# Changing a minibinder against peptidase M22 glycoprotease

The target is peptidase M22 glycoprotease from Eubacteriales.

Target sequence: MKLLALDTSSMTATVALLDEDKVIGEYTLNHRKSHSEKLMPMIEEIVRSCELTPKDIDVFAVSLGPGSFTGLRIGIATIRAMAQALDKPVVGVPTLEALAFNLFQSTGFVCPIIDAQRDLVYTGVFQWVKGQMVEVVPQQVLHIDELMDRLQKETEAVYFVGDAIDKFSLILKERLGAQFQVPPKKFLIPSAASVGEIAKIKFEKGLVGDIAPIYMRKSAAEVQYDEKMKGRA

Starting binder: MDDIFEKLFDKMDGTVNEDQLIEWFLKIIDKYVNGKIDEEEFDRWFEFLEKNHTDDTSKEYIKFFKDLFKYAKKILN

Modelled complex:
């Protein structure tokens, strides 16, 4: 079984090709070019370099978000178009799960944080238990202070991943102290191989079908507009 | 390509946002893959969008979807 996975939920574009035995290839670009300029060449290159054609791909997988609205739409549209053209199944993977998967069997907790503007993050808290990734805090939008309040109840280390670490580094360090851990840079960015590994598990469980971006909250503009209208009552 | 063009025409007086462009493109790809429209109809859709949407963001999406369409066509052949 050949599986093509991609993640365009952030500034990073990443594509991976997997089979039953291995990650055959992974191609990741964290560069200023837009996803629309780089994604198709990346897919074509990885398929060609593995001496395959698109017809050899059995399953398509994509990160569903949360994350960049524009990036997610590009990635999801790409996977839907390829899968439809080839009449092949599609598996969607939540972005937070894929990020947490980067830290396989880490001790303590894994806490992906994605910038949700202002002082909000898309987040969840995960723990590795006997090779299984367990969701300890449900995936949701939290104010950074609410996340800190929840994590301060724990004594174990918390490994952060995702694009919001730098933005909140002072609060994270101040509130969590020794609990606050950041892995090497290699593990902080999206990995299509992680998307693919999770997608394999989901596919084996029959979790396939139409996919759509995960929107955990209204856009910042919608929230601000709703709050203004509510205050005028 | 009647329904698709008609909905696009209804939005000619306003800006078509990125979500709408992506949604319309996915419908067009689906119709082409299922043999409901031919390549000539597909090309007319892109010509219409290029003519009526000249901002840099729209041009970027239109180019991306043209490239994706070419790749999908290659897969079918």
């Amino acid at each position: 079984m050949k599986l093509l996975a991609l993640d365009t939920s952030s500034m990073t574009a990443t594509v991976a090709l997997l089979d039953e035995d291995k990650v055959i290839g992974e191609y990741t670009l964290n560069h200023r070019k837009s996803h629309s300029e780089k994604l198709m060449p990346m897919i074509e290159e990885i398929v060609r370099s593995c001496e395959l054609t698109p017809k050899d791909i059995d399953v398509f997988a994509v990160s569903l978000g949360p994350g960049s609205f524009t990036g997610l739409r590009i990635g999801i549209a790409t996977i839907r178009a390829m899968a439809q053209a080839l009449d092949k199944p599609v598996v969607g993977v939540p972005t937070l799960e894929a990020l947490a998967f980067n830290l396989f069997q880490s001790t303590g907790f894994v806490c992906p944080i994605i910038d949700a503007q202002r002082d909000l993050v898309y987040t969840g808290v995960f723990q590795w238990v006997k090779g299984q990734m367990v969701e300890v805090v449900p995936q949701q939008v939290l104010h950074i202070d609410e996340l800190m309040d929840r994590l301060q109840k724990e004594t174990e280390a918390v490994y952060f991943v995702g694009d919001a670490i730098d933005k909140f580094s002072l609060i994270l360090k101040e509130r969590l102290g020794a609990q606050f851990q950041v892995p090497p840079k290699k593990f902080l960015i999206p990995s299509a191989a992680s998307v693919g590994e999770i997608a394999k598990i989901k596919f084996e469980k029959g979790l396939v079908g139409d996919i759509a971006p995960i929107y955990m909250r209204k856009s910042a503009a919608e929230v601000q507009y709703d709050e203004k209208m509510k205050g005028r009552a | 390509m009647d329904d698709i063009f008609e909905k696009l025409f209804d939005k000619m007086d306003g800006t078509v946002n990125e979500d709408q462009l992506i949604e319309w493109f996915l419908k067009i790809i689906d119709k082409y893959v299922n043999g409901k429209i031919d390549e000539e109809e597909f090309d007319r859709w892109f010509e219409f969008l290029e003519k009526n949407h000249t901002d840099d963001t729209s041009k970027e999406y239109i180019k991306f979807f043209k490239d994706l369409f070419k790749y999908a066509k290659k897969i079918l052949n």

All structures and binding outcomes here are computer predictions, not measurements.

## Trial 1: D19W/E60A/Y71S

Binder Asp19 forms a salt bridge with target Arg73, Glu60 hydrogen-bonds to target Ser34 and Ser36, and Tyr71 rests against target Met40, Glu44, Pro54 and Met82. What happens when they become tryptophan, alanine and serine?

Prediction: The modelled interaction gets weaker, and the starting design remains the incumbent, the best so far. The variant cannot be placed reliably on the target. Losing a charge pair, hydrogen bonds or an aromatic ring could each contribute.

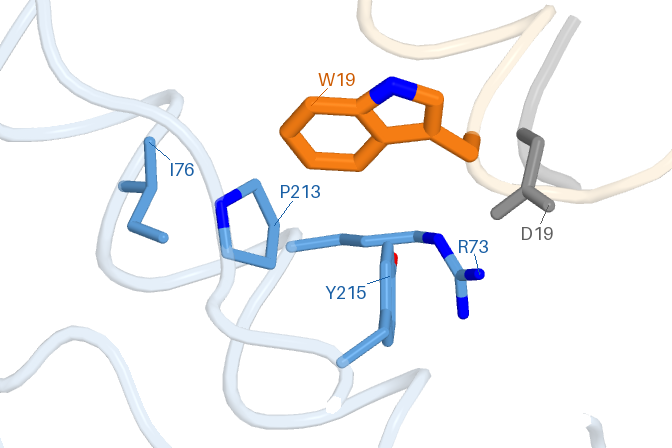
D19W, with the variant overlaid on the earlier pose, near target Arg73, Ile76, Pro213 and Tyr215 (old side chain gray, new orange, target residues blue). In every panel, a dashed line is a polar contact in that particular model; the text counts only contacts that most of the models share.

## Trial 2: D30K/K36G/F65Y

Binder Asp30 hydrogen-bonds to target Gln84, Lys36 sits in a loop without lasting target contact, and Phe65 grazes target Ala77. How do lysine, glycine and tyrosine fare in their places?

Prediction: The variant is superior by the score and becomes the incumbent. Tyr65 settles against Ala77, Lys30 only brushes Gln84, and Gly36 stays clear. Binder Lys74 gains a salt bridge with target Glu44, although some packing elsewhere is lost. A small shift in fit may be responsible, but no single change can be credited.

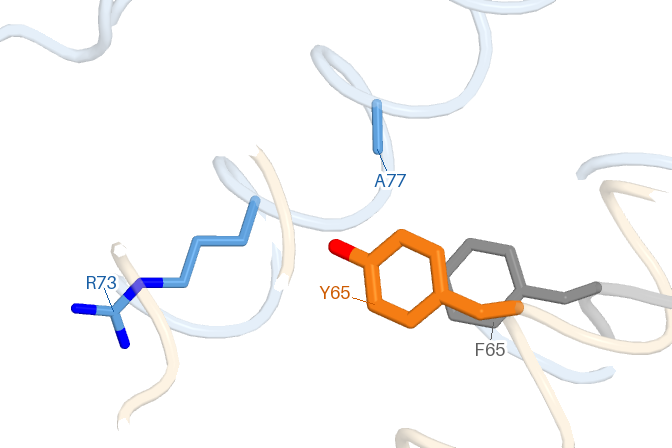
F65Y beside target Arg73 and Ala77.

## Trial 3: L26I/F64L/Y65H

Binder Leu26 lies against target Arg80, Ala81 and Gln84, with a backbone hydrogen bond to the last. Phe64 covers target Ser36, Met40 and Ile74, and Tyr65 meets target Ala77. What do isoleucine, leucine and histidine do here?

Prediction: This is expected to be a much weaker binder, and it is dropped. No dependable pose emerges. Reshaping three packing residues probably spoils the fit, though their shares are unknown.

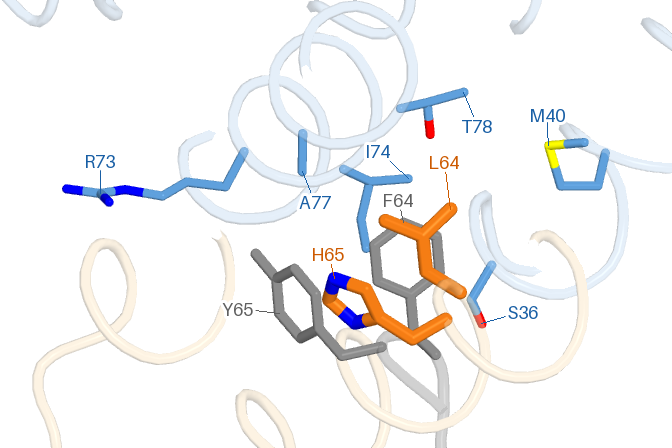
F64L/Y65H among target Ser36, Met40, Arg73, Ile74, Ala77 and Thr78.

## Trial 4: L26I

What if only Leu26, the helix 2 residue against target Arg80, Ala81 and Gln84, becomes isoleucine?

Prediction: The change is predicted to be severely damaging and is discarded. Again the binding position is uncertain. Isoleucine is the same size as leucine but branches next to the backbone, so shape probably matters here. This change alone could account for the previous result.

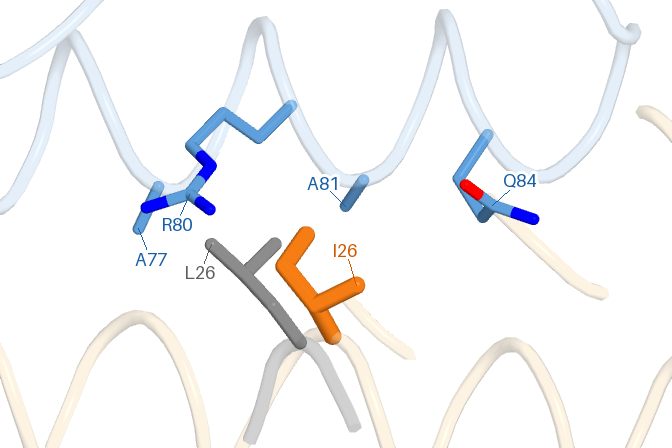
L26I facing target Ala77, Arg80, Ala81 and Gln84.

## Trial 5: I75V

Binder Ile75, near the end of helix 4, touches target Pro54, Met82, Ala85 and Leu86. How does valine, one carbon smaller, compare?

Prediction: Valine is inferior by the score, so Ile75 stays. Val75 reaches Pro54 and Leu86 but loses Met82 and Ala85, suggesting that the extra carbon helps fill this nonpolar patch.

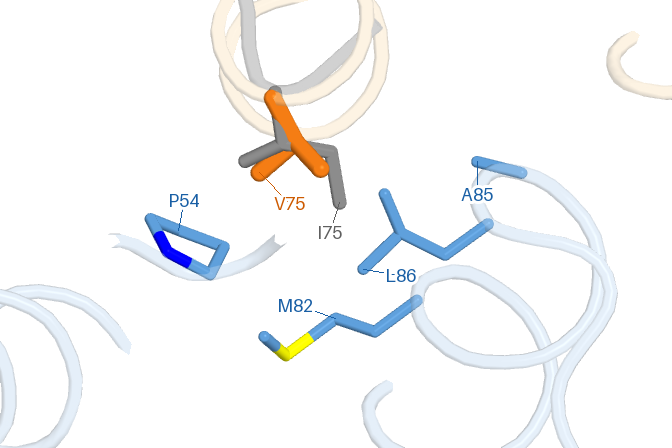
I75V with target Pro54, Met82, Ala85 and Leu86.

## Trial 6: E18P/K63T/A72L

Binder Glu18 forms a salt bridge with target Arg73, Lys63 has no consistent partner on the target, and Ala72 skims target Ala85. What follows from proline, threonine and leucine, respectively?

Prediction: The modelled interaction gets stronger, and all three changes are carried forward. Leu72 packs against target Ala81 and Met82, Pro18 touches Arg73 without the charge pair, and Thr63 stays off the target. Added hydrophobic burial at position 72 is a plausible cause, but it is not tested alone.

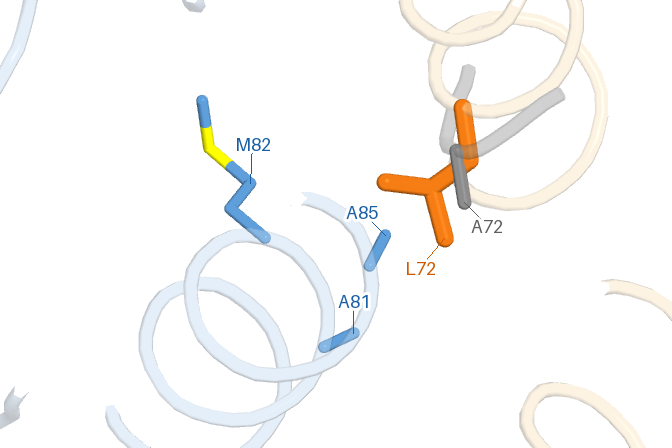
A72L next to target Ala81, Met82 and Ala85.

## Trial 7: L68T

Binder Leu68, midway along helix 4, nestles against target Met40, Thr78 and Ala81. What is the effect of threonine?

Prediction: The incumbent stands, as the variant is far inferior by the score. Thr68 hardly reaches any of the three. Being shorter and polar, it probably leaves a gap that new packing elsewhere cannot offset.

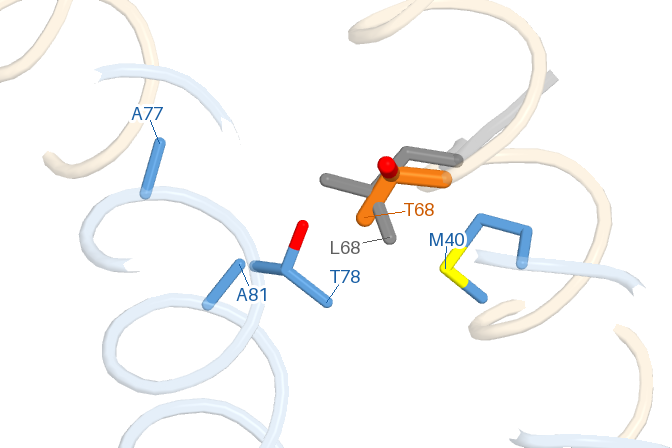
L68T opposite target Met40, Ala77, Thr78 and Ala81.

## Trial 8: L76Y

Binder Leu76, the next-to-last residue, leans on target Ala85. How does tyrosine perform there?

Prediction: A weaker binder is expected, and Leu76 is retained. Tyr76 still packs against Ala85 and adds a hydrogen bond to its backbone, while binder Asp19 loses touch with target Tyr215. The contacts offer no clear explanation, but an extra hydrogen bond evidently guarantees nothing.

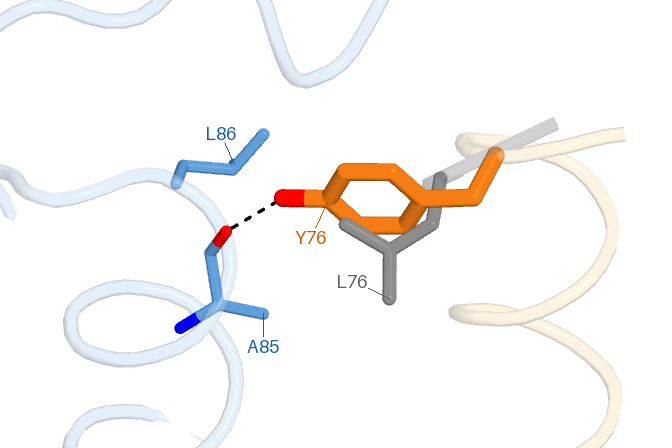
L76Y beside target Ala85 and Leu86.

## Trial 9: E50I

Binder Glu50, in helix 3, makes no sustained contact with the target. What does isoleucine do to the design?

Prediction: The change is predicted to be tolerated, with no clear gain, and is not kept. Ile50 also lies away from the target, which likely explains the indifference.

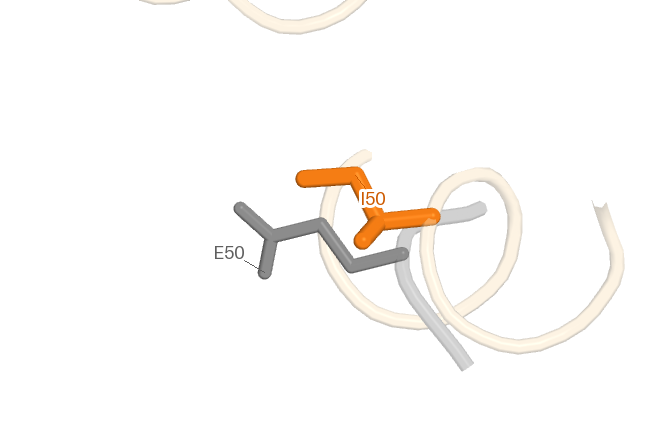
E50I, with no target residue near enough to show.

## Trial 10: Y61M

Binder Tyr61, early in helix 4, spans target Thr70, Arg73 and Ile74. What happens with a flexible methionine?

Prediction: The modelled interaction is about the same, and the incumbent stays. Met61 keeps only Arg73, but binder Glu60, Phe64 and Tyr71 pick up contacts with target Ser34, Leu39 and Pro54, respectively. These may compensate.

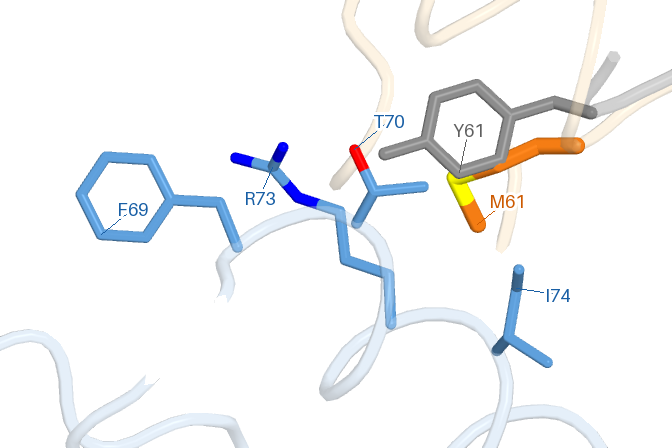
Y61M near target Phe69, Thr70, Arg73 and Ile74.

## Trial 11: Y61W

How does the design respond when the same Tyr61, against target Thr70, Arg73 and Ile74, becomes tryptophan?

Prediction: Tryptophan is predicted to be advantageous and joins the incumbent. Trp61 keeps all three partners. Binder Phe64 gains target Ala77 and Ile75 regains target Met82, while a few other contacts lapse. The broad double ring may cover this surface more fully than either tyrosine or methionine.

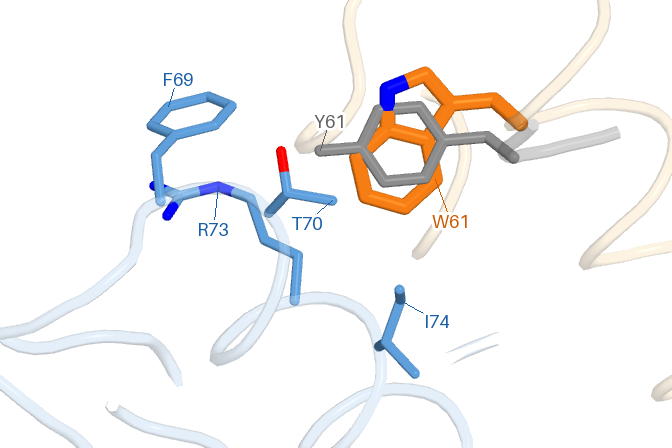
Y61W near target Phe69, Thr70, Arg73 and Ile74.

## Trial 12: I29V/E60Q/F64S

Binder Ile29 grazes target Gln84, Glu60 now has no regular target contact, and Phe64 covers target Ser36, Met40, Ile74 and Ala77. What comes of valine, glutamine and serine?

Prediction: The modelled interaction gets much weaker, and none of the changes is kept. Val29 and Gln60 only brush Gln84 and target Thr70, respectively, while Ser64 loses Met40 and Ala77. The missing ring is the likeliest cause, though this trial does not isolate it.

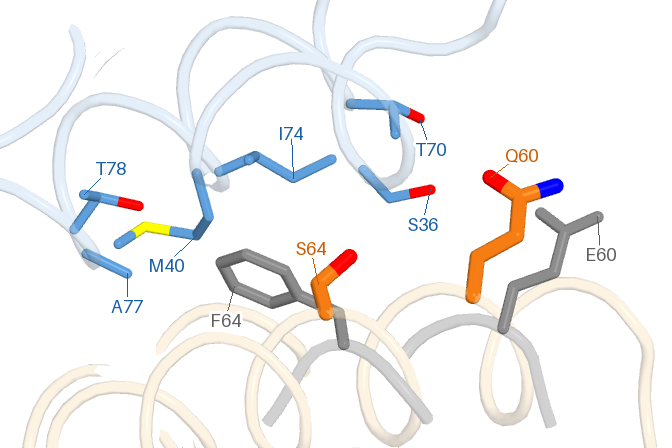
F64S/E60Q with target Ser36, Met40, Thr70, Ile74, Ala77 and Thr78.

## Trial 13: F64T/L68N/Y71V

On one face of binder helix 4, Phe64, Leu68 and Tyr71 all touch target Met40, with further partners including Ile74, Thr78 and Met82, respectively. How do threonine, asparagine and valine fare?

Prediction: By the score, this variant is greatly inferior, leaving the incumbent in place. It finds no convincing pose, probably because smaller or more polar side chains strip away the hydrophobic surface around Met40.

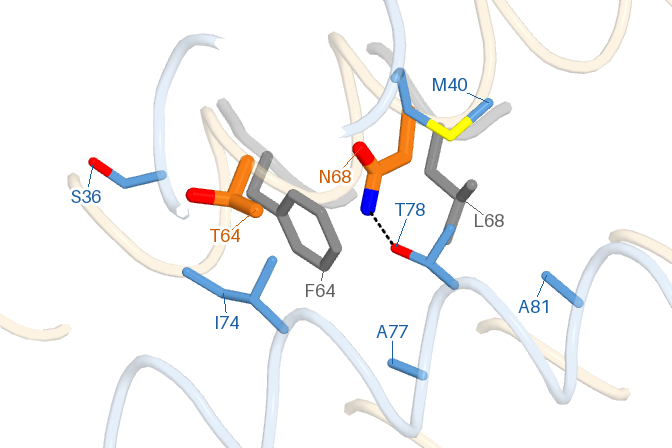
L68N/F64T facing target Ser36, Met40, Ile74, Ala77, Thr78 and Ala81.

## Trial 14: I29F/L72V/L76I

Binder Ile29 lightly touches target Gln84, Leu72 meets target Ala81 and Met82, and Leu76 rests on target Ala85. What results from phenylalanine, valine and isoleucine?

Prediction: The set is predicted to be tolerated, roughly matching the incumbent without replacing it. Phe29 packs against Ala85, while Val72 and Ile76 keep their predecessors' partners. These positions seem to allow some nonpolar variety, although gains and losses could be cancelling.

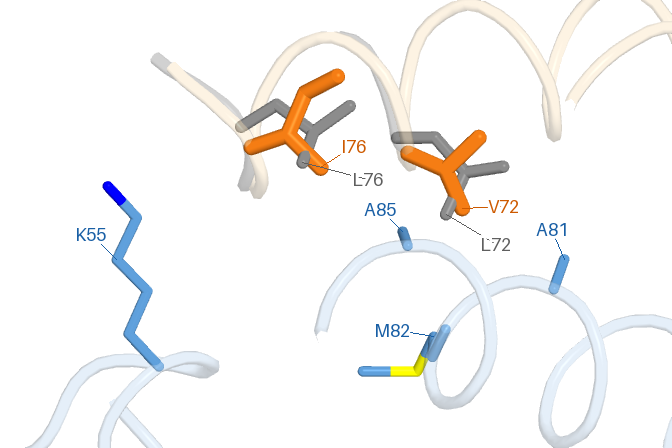
L72V/L76I near target Lys55, Ala81, Met82 and Ala85.

## Trial 15: F64N

What if binder Phe64 alone, packed against target Ser36, Met40, Ile74 and Ala77, becomes asparagine?

Prediction: Asparagine is expected to make a far weaker binder, so Phe64 stays. Asn64 gains a hydrogen bond to target Thr78 but loses Met40 and Ala77, and the salt bridge from binder Lys74 to target Glu44 disappears. A polar bond apparently cannot replace the ring's packing.

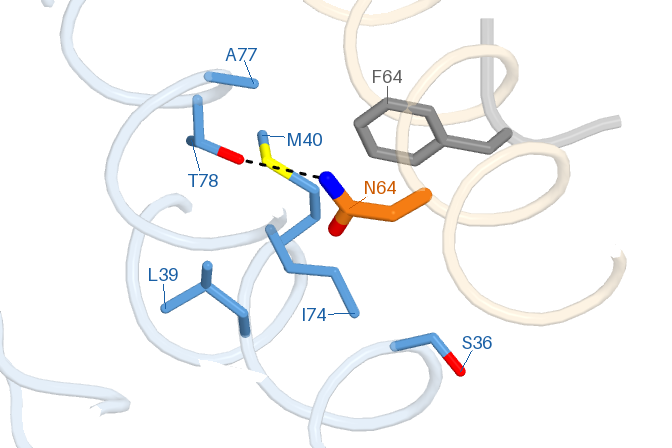
F64N among target Ser36, Leu39, Met40, Ile74, Ala77 and Thr78.

## What the predictions favor

The best design comes from trial 11 and carries E18P/D30K/K36G/Y61W/K63T/F65Y/A72L. It is far superior to the start by the score, with a confidently predicted interface.

Final binder: MDDIFEKLFDKMDGTVNPDQLIEWFLKIIKKYVNGGIDEEEFDRWFEFLEKNHTDDTSKEWITFYKDLFKYLKKILN

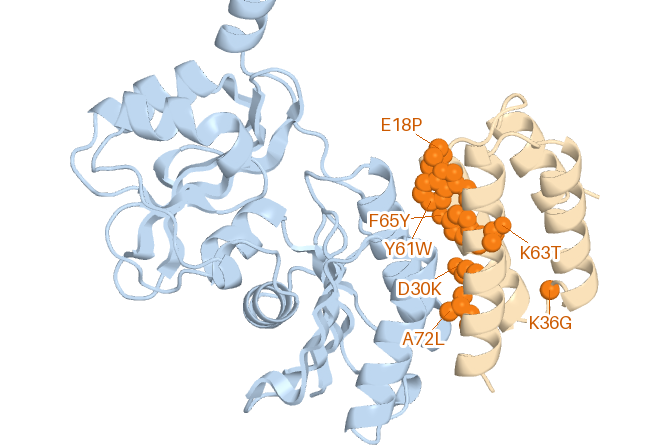
The final complex, with the target pale blue, the binder pale orange and side chains that differ from the start as orange spheres.

The predictions favor a well-filled hydrophobic face on binder helix 4. Phe64 and Leu68 anchor it around target Met40, Ile74, Thr78 and Ala81. Tryptophan is the best residue tried at position 61, over target Thr70, Arg73 and Ile74, and isoleucine beats valine at 75, by target Pro54, Met82 and Leu86. On helix 2, position 26 prefers leucine to isoleucine against target Arg80, Ala81 and Gln84.

Binder Tyr65, Tyr71 and Leu72 extend the packing, and salt bridges join binder Asp19, Glu23 and Lys74 to target Arg73, Arg80 and Glu44, respectively. None of these is tested alone. Positions 29, 72 and 76 accept other nonpolar residues in the one combination of that kind tried.

The predictions argue against small polar residues at 64 or 68, isoleucine at 26, a shorter side chain at 75 and tyrosine at 76. On this target, close nonpolar fit appears to count for more than an added hydrogen bond.